The target is a bacterial toxin of the HigB family, from a type II toxin-antitoxin system.

Target sequence: MRVISKKPLREYWGKRPDTKSALEHWWKVTRKARWRNFADVRQSFGSADQRFGWTIFNIGGNKCRLVAKIDHLRGRVYVHRVMTHGEYDRGDWLRE

Starting nanobody, numbered sequentially along its chain: QVQLVESGGGLVQAGDSLRLSCAASGRISSDYAMAWFRQAPGKEREFVAAIIEEMGFRYYADSVRGRFTISKDNAKNTVNLRMNSLKSEDTAIYYCAAVRPSPGFKVNRPKSYDYWGQGTQVTVSS

Here is the predicted structure of the unmutated complex.
Amino acid sequence: MRVISKKPLREYWGKRPDTKSALEHWWKVTRKARWRNFADVRQSFGSADQRFGWTIFNIGGNKCRLVAKIDHLRGRVYVHRVMTHGEYDRGDWLRE
Amino acid sequence: QVQLVESGGGLVQAGDSLRLSCAASGRISSDYAMAWFRQAPGKEREFVAAIIEEMGFRYYADSVRGRFTISKDNAKNTVNLRMNSLKSEDTAIYYCAAVRPSPGFKVNRPKSYDYWGQGTQVTVSS
């Protein structure tokens, strides 16, 4: 998959250095993967979830959440936001 | 199809409390977003509060945070807005809205909502 972009990951681990290894692992696995559907996503990341057309990844157990939009046809992953578990649970990612 | 009917509006004094209710008919599930919007004369419709019960998400406009409380009664298919410490600036027609969220949904955007009630007038006198 083409990841668009790595910038939200770098910005997040700049603030939370303990997340860097897990976020780089997600990036490397995702970049080499070909996800034709959500079942393929779960083969790579078993705890992945879908909500309102977003795909949610649990990074490093509970270190952070990554919210992305996946274009399976074009093989692209658009990173929307990397956030804490608390930020995700408040639903901040659904606000304008 | 979903129909929404607001109730509980009226004339109150500044500092008073009021409870609005929105009765939903038809198929509403816990993954629906339910919201209150308001419109004062000559102004655009503005976001007040929203709830997505399945996610446990509750949202408030900054102007009402700490004064208003949104809740949902799934058994009665109703959404309530408890309004405390009312101000003259809260004077508006209050609308209930609902949608099953989809990609591009934004909780505080009126265009995200498919179903709308007729509105209930709230008037706060000083």
């Amino acid at each position: 998959m083409r990841v668009i972009s790595k910038k939200p990951l770098r910005e997040y681990w700049g603030k939370r250095p303990d997340t860097k290894s897990a976020l780089e692992h997600w990036w490397k696995v995702t970049r080499k993967a070909r996800w034709r559907n959500f079942a393929d996503v779960r083969q790579s990341f078993g705890s992945a979830d879908q909500r309102f057309g977003w795909t949610i990844f649990n990074i490093g157990g509970n270190k952070c959440r990554l919210v992305a939009k996946i274009d399976h046809l074009r093989g692209r992953v658009y990173v929307h936001r990397v956030m804490t578990h608390g930020e995700y649970d408040r639903g901040d990612w659904l606000r304008e | 199809q979903v129909q929404l009917v607001e109730s509980g509006g009226g004339l109150v004094q500044a500092g008073d409390s009021l409870r609005l209710s929105c009765a939903a008919s038809g198929r509403i599930s816990s993954d629906y977003a339910m919201a209150w919007f308001r419109q004062a004369p000559g102004k655009e419709r503005e976001f007040v509060a929203a709830i997505i019960e399945e996610m446990g998400f509750r949202y408030y406009a900054d102007s009402v945070r700490g004064r208003f409380t949104i809740s949902k009664d799934n058994a009665k298919n109703t959404v309530n807005l408890r309004m405390n410490s009312l101000k003259s600036e809260d004077t508006a027609i209050y609308y209930c809205a609902a949608v099953r969220p989809s990609p591009g949904f934004k909780v505080n955007r009126p265009k995200s909502y498919d179903y709308w009630g007729q509105g209930t007038q709230v008037t706060v006198s000083s």

All structures and outcomes described here were predicted by computer, and none was measured in an experiment.

Variant 1 carried K106F in the binder's CDR3 and ranked better than the starting design. Lys106 had packed only against target Glu96. Phenylalanine kept that contact and also reached the target's Trp54, His80, Leu94 and Arg95. An uncharged ring plausibly suited this partly aromatic, partly basic patch better than a positive lysine did. The edit was carried forward.

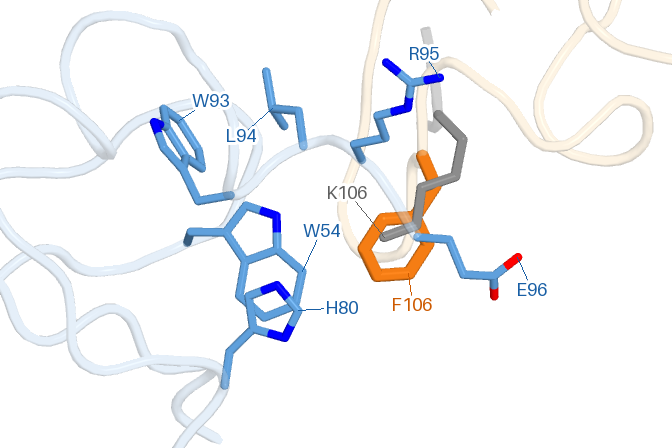
K106F near target Trp54, His80, Leu94, Arg95 and Glu96, with the old side chain in gray, the new one in orange and target residues in blue. These views use one predicted model apiece and draw its polar contacts as dashes; the discussion ignores those that don't recur across predictions.

Variant 2, N108S in CDR3, ranked about level with the best design so far. Asn108 had packed on target Glu96 and hydrogen-bonded to its backbone, whereas the shorter serine only grazed it. Binder Tyr60 also lost its backbone hydrogen bond to target Arg95, while binder Tyr59 gained packing there. The asparagine's bond appeared dispensable, but serine offered no advantage and was not adopted.

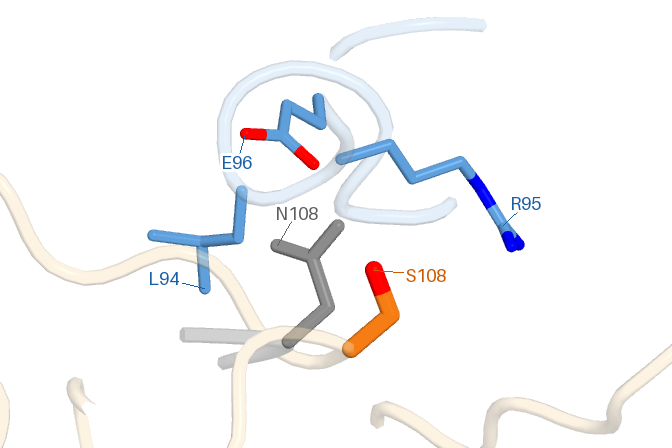
N108S beside target Leu94, Arg95 and Glu96.

In variant 3, P103Y left the modelled interaction essentially unchanged. Pro103 in CDR3 had rested on target Gly53. Tyrosine extended the packing to the target's Trp54 and Lys69 and formed a backbone-to-backbone hydrogen bond with its Phe52. The added contacts may have been offset by the loss of proline's rigidity, and proline stayed.

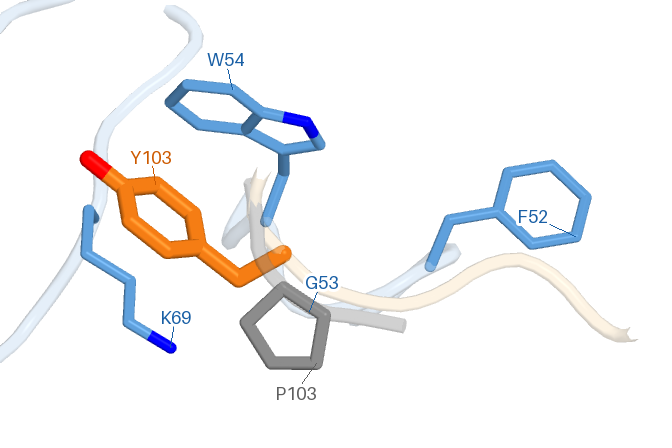
P103Y with target Phe52, Gly53, Trp54 and Lys69.

Variant 4 introduced Y59S in CDR2 and was predicted to weaken binding. Tyr59 had packed on target Gly91 and hydrogen-bonded to its backbone. Serine bonded to target Arg95 instead, and nearby binder Phe57 lost its packing on target Asp89 and Arg90. Glycine leaves its backbone exposed to a partner, and serine was probably too short to take advantage of this. Tyrosine was retained.

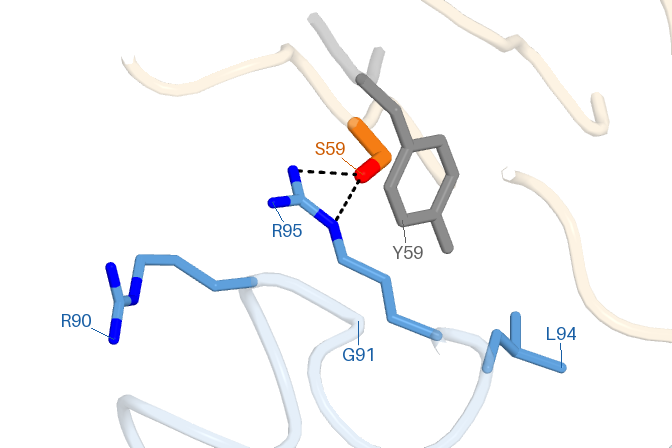
Y59S near target Arg90, Gly91, Leu94 and Arg95.

With P101E, variant 5 ranked far worse. Pro101 in CDR3 had packed against target Phe52, but the glutamate variant could not be placed reliably on the target, so its contacts were unknown. A negative charge is a poor partner for a phenyl ring, and removing proline may also have loosened the loop. The edit was discarded.

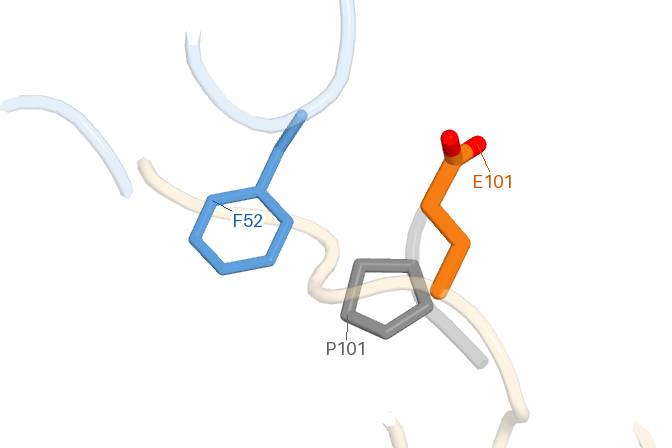
P101E beside target Phe52, with the variant laid onto the earlier design's pose.

Variant 6, F106N, ranked about the same as the best design so far. Of the CDR3 phenylalanine's contacts with target Trp54, His80, Leu94, Arg95 and Glu96, asparagine kept only the one with Arg95. So much packing was lost at so little cost that the earlier gain from K106F may have owed more to removing lysine than to adding a ring. Phe106 remained in place.

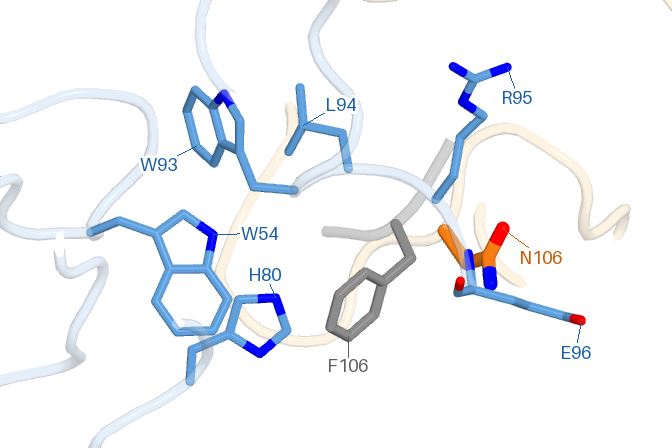
F106N among target Trp54, His80, Leu94, Arg95 and Glu96.

The modelled interaction got stronger in variant 7, which carried F57T in CDR2. Phe57 had lain against target Asp89, Arg90, Gly91 and Leu94, in and around a helix, while threonine only brushed Asp89 and Arg90. Other binder residues shifted: Ile52 gained packing on target Phe52, and Met55 left target Arg51 for Gly91 and Trp93. Phenylalanine may have fitted awkwardly, keeping its neighbours from settling. This became the best design so far.

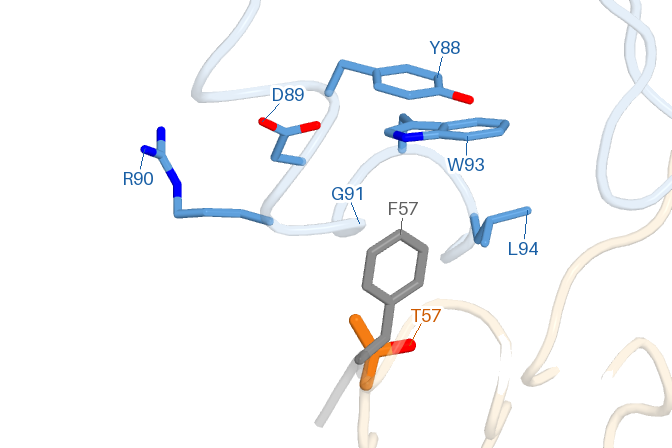
F57T facing target Asp89, Arg90, Gly91, Trp93 and Leu94.

Variant 8 combined S102R/F106W/R109P, all in CDR3, and ranked far worse. Beforehand, Ser102 had skimmed target Phe52 and Gly53, Phe106 had packed on the patch around target Trp54 and Leu94, and Arg109 had formed a salt bridge with target Glu96. No dependable pose emerged for the variant. Added bulk, a relocated charge or a proline-restricted backbone could each have been responsible, and none of the edits was kept.

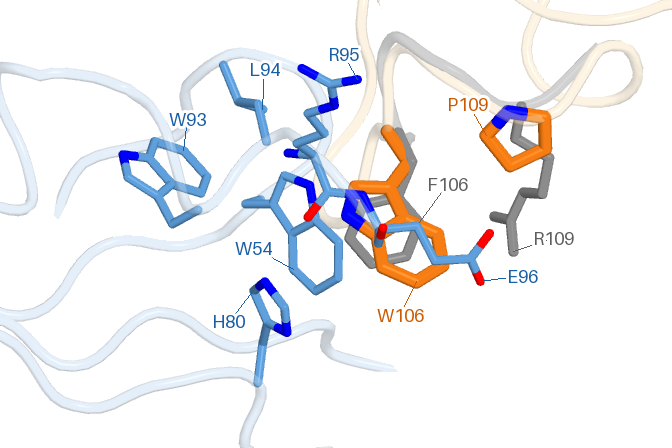
F106W and R109P near target Trp54, His80, Leu94, Arg95 and Glu96, with the variant laid onto the earlier design's pose.

N108D, in variant 9, was predicted to weaken binding greatly. Like asparagine, aspartate packed on target Arg95 and hydrogen-bonded to the backbone of target Glu96, and it added a salt bridge with Arg95. Elsewhere, binder Gly104 lost a backbone hydrogen bond to target Gly53, and binder Met55 came off target Gly91. Placing a negative charge near Glu96, the acidic end of the target chain, may have cost more than the bridge returned in this setting. Asparagine stayed.

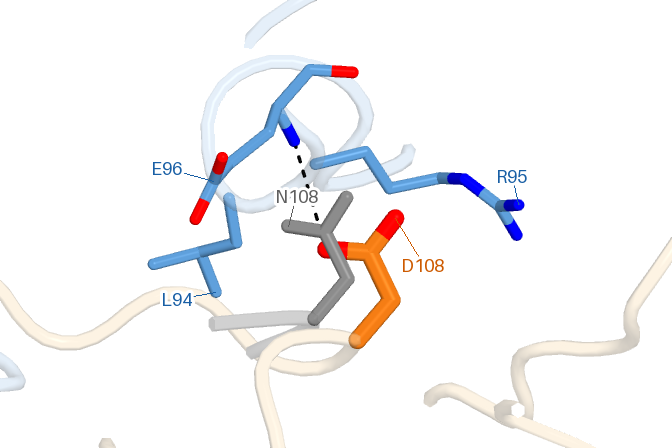
N108D next to target Leu94, Arg95 and Glu96.

Variant 10 carried S112N in CDR3 and ranked better. Neither serine nor asparagine made a lasting contact with the target. Binder Arg109 gained packing on target Glu96, while binder Phe105 and Asn108 lost theirs on target Leu94 and Arg95, respectively. These contacts did not explain the gain, which may have come indirectly through the loop's shape. The edit was carried forward.

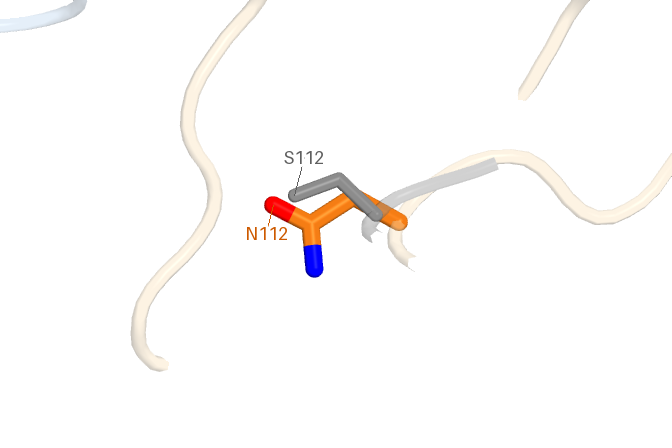
S112N, with no target residue close enough to be drawn.

Variant 11, Y59E/N108T/R109K, ranked far below the best design so far. The edits replaced the CDR2 tyrosine bonded to target Gly91, the CDR3 asparagine bonded to target Glu96 and the CDR3 arginine salt-bridged to that same glutamate. The resulting pose was too uncertain to interpret. Losing tyrosine was a plausible cause in light of Y59S, but the effects could not be separated, and all three edits were dropped.

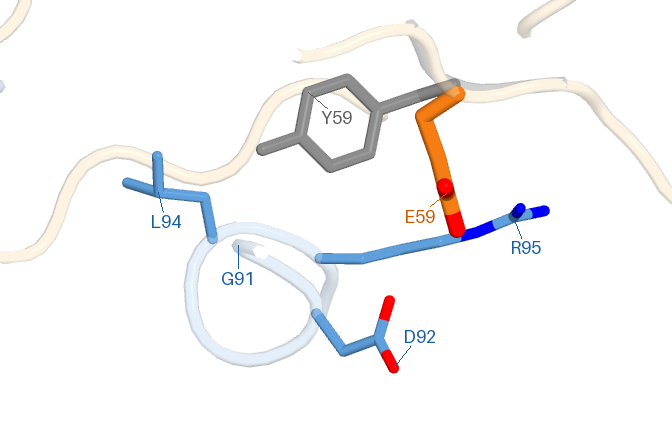
Y59E near target Gly91, Asp92, Leu94 and Arg95, with the variant laid onto the earlier design's pose.

Variant 12 brought together T57W/V99T/N108D and was predicted to strengthen binding. Where Thr57 in CDR2 had made only glancing contact, tryptophan packed on target Phe52, Asp89, Arg90, Gly91, Trp93 and Leu94 and hydrogen-bonded to the Asp89 backbone. Position 99 in CDR3 had no steady contact before or after. Binder Asp108 again formed a salt bridge with target Arg95, while sitting close to the like charge of target Glu96.

Tryptophan's broad ring and hydrogen-bond donor made it a likely contributor, especially as N108D alone had fared badly, but this variant did not isolate it. All three edits went forward.

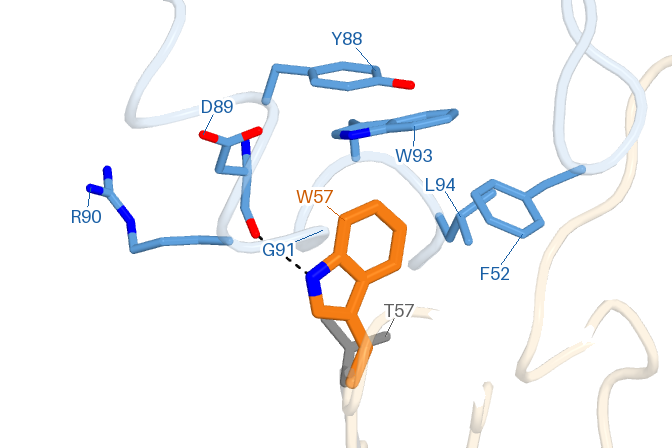
T57W against target Phe52, Asp89, Arg90, Gly91, Trp93 and Leu94.

With A33V/D108N/R109L, variant 13 ranked better than the best design so far. Position 33 in CDR1 had no steady target contact as either residue. Restoring Asn108 in CDR3 gave up the salt bridge with target Arg95 and removed the like-charge pairing with target Glu96, while keeping the hydrogen bond to its backbone. Binder Leu109 packed on Glu96 in place of arginine's salt bridge.

Exposed salt bridges often contribute little because water competes for the charges, which may be why these could be spared. No single edit could be credited, and the set was adopted.

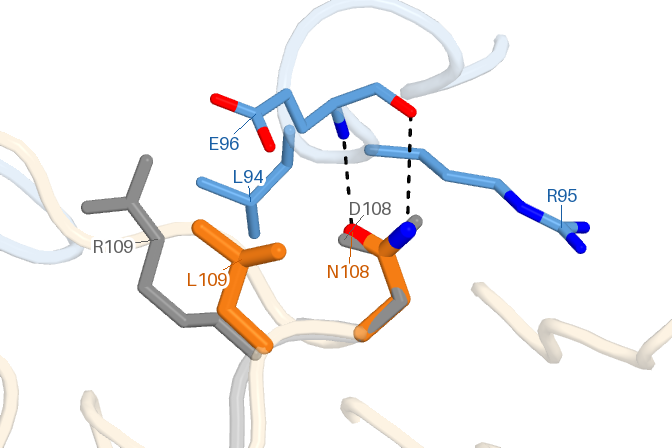
D108N and R109L beside target Leu94, Arg95 and Glu96.

The modelled interaction became much weaker with Y59N in variant 14. The CDR2 tyrosine had hydrogen-bonded to the backbone of target Gly91 and packed on Gly91 and Arg95. Asparagine, like serine before it, made only a hydrogen bond to Arg95. Binder Phe105 and Val107 also lost packing on target Leu94 and Arg95, respectively. A short polar group again seemed unable to stand in for the ring, so Tyr59 was kept.

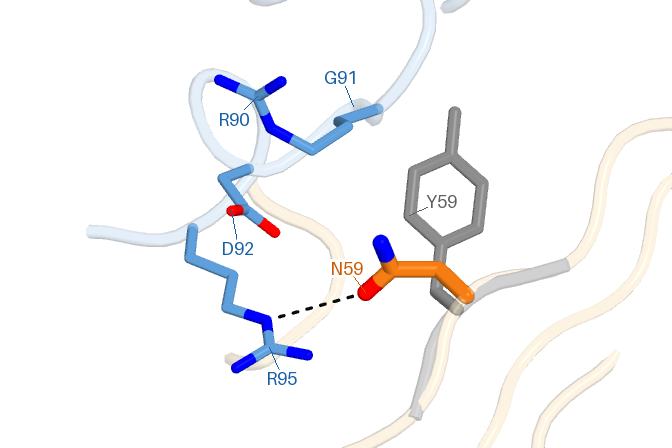
Y59N near target Arg90, Gly91, Asp92 and Arg95, with the old binder laid onto the new pose.

Variant 15 made the conservative CDR2 edit I52L and ranked worse. Binder Ile52 had touched both Phe52 and Leu94 of the target, but leucine reached only Phe52. The two side chains have the same size and branch at different carbons, so shape probably decided whether both hydrophobic partners could be met. Isoleucine was retained.

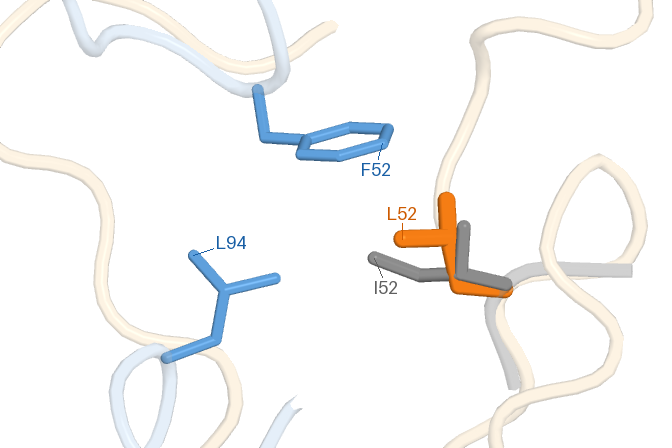
Binder edit I52L with target Phe52 and Leu94.

Y59W, in variant 16, was predicted to weaken binding. Tryptophan preserved tyrosine's hydrogen bond to target Gly91 and its packing on Gly91 and Arg95, and it also reached target Leu94. However, binder Phe105 and Val107 both lost contact with Leu94, and binder Trp57 traded target Arg90 for Tyr88. The larger ring appeared to displace its neighbours, and the edit was not kept.

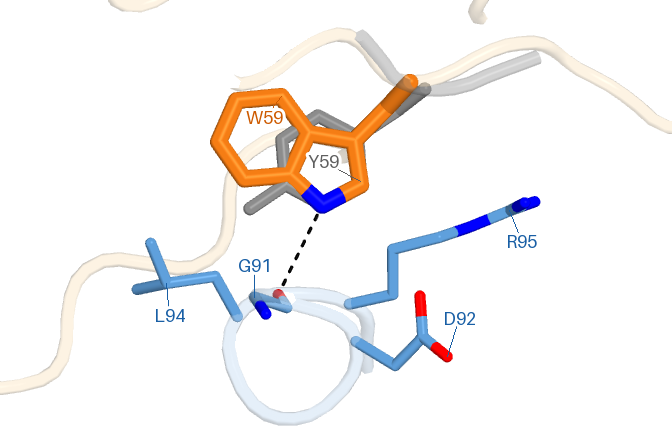
Y59W among target Gly91, Asp92, Leu94 and Arg95.

Variant 17, P103F, ranked below the best design so far. The CDR3 proline had packed on target Lys69, and phenylalanine added target Ile70. Meanwhile, binder Tyr59 and Val107 lost packing on target Arg95, and binder Phe105 lost it on Leu94. As with tyrosine at this position, extra local contact brought no benefit, perhaps because proline helped hold the loop in shape. Pro103 stayed.

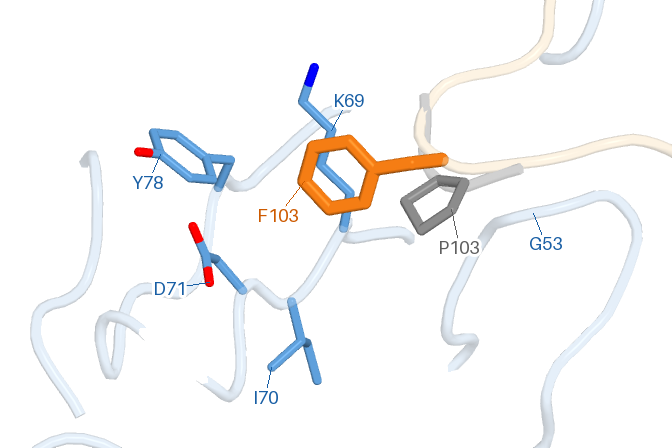
P103F near target Gly53, Lys69 and Ile70.

Variant 18 restored the original CDR2 residue with W57F and ranked far worse. Phenylalanine still packed on target Asp89, Arg90, Gly91 and Leu94, but it missed Phe52 and Trp93 and could not donate a hydrogen bond to the Asp89 backbone. This single edit supported the value of Trp57, which was kept. Since threonine had also outranked phenylalanine, size alone was not the explanation: a ring here seemed to pay off only with tryptophan's reach or hydrogen bond.

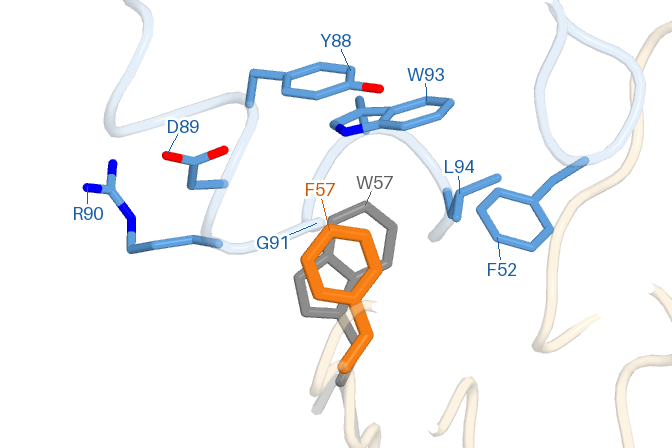
W57F facing target Phe52, Asp89, Arg90, Gly91, Trp93 and Leu94.

In variant 19, G104S weakened the modelled interaction. Gly104 in CDR3 had only skirted target Gly53, Trp54 and Lys69. Serine packed on Trp54 and formed a backbone-to-backbone hydrogen bond with Gly53, but binder Tyr59 and Phe105 lost their packing on target Arg95 and Leu94, respectively. Glycine may have allowed a loop conformation that served the wider interface better, and it was retained.

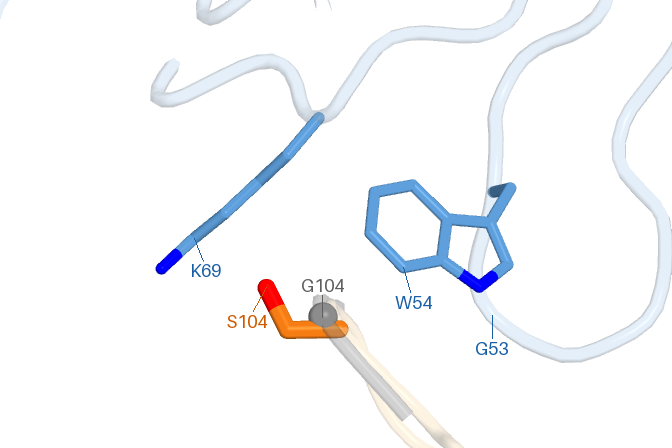
G104S beside target Gly53, Trp54 and Lys69.

The best design overall was variant 13, which differed from the start by A33V/F57W/V99T/K106F/R109L/S112N. It ranked far better than the starting nanobody, and its interface was predicted with confidence.

Final sequence: QVQLVESGGGLVQAGDSLRLSCAASGRISSDYVMAWFRQAPGKEREFVAAIIEEMGWRYYADSVRGRFTISKDNAKNTVNLRMNSLKSEDTAIYYCAATRPSPGFFVNLPKNYDYWGQGTQVTVSS

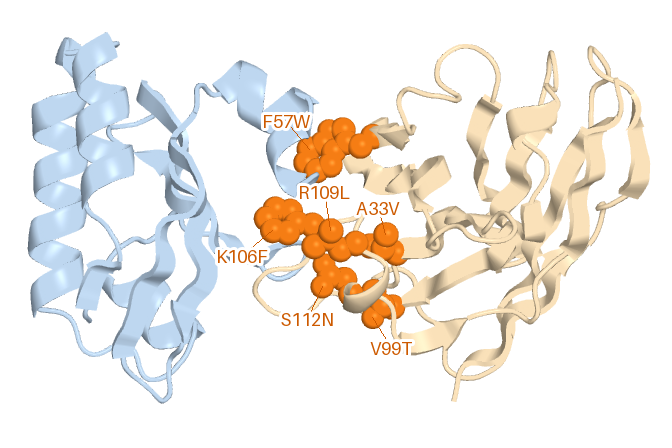
The whole final complex, with the target in pale blue, the binder in pale orange and the side chains that differ from the start as orange spheres.

The predictions favor a binder that covers the target's C-terminal stretch, Asp89 to Glu96, together with its Phe52 and Trp54. In CDR2, they favor tryptophan at 57 to span target Phe52 and the helix, tyrosine at 59 to pack and hydrogen-bond at target Gly91, and isoleucine at 52 to link target Phe52 and Leu94. In CDR3, they favor proline at 101 against target Phe52, proline at 103, glycine at 104 and an uncharged residue at 106, where phenylalanine and asparagine did about equally well.

Neutral Asn108 and Leu109 suited target Glu96 in the best design, though the leucine, like Val33 and Thr99, was never tested alone. Asn112 helped without a steady target contact. Binder Glu54 kept its salt bridge to target Arg51, and binder Val107 its backbone bond to target Leu94, but neither position was varied.

The predictions argue against phenylalanine at binder positions 57 and 103, smaller or larger substitutes for Tyr59, glutamate at 101 and lysine at 106, and they advise caution with aspartate at 108. An added contact or salt bridge was a poor guide by itself, particularly when neighbouring binder residues lost their hold on target Leu94 and Arg95.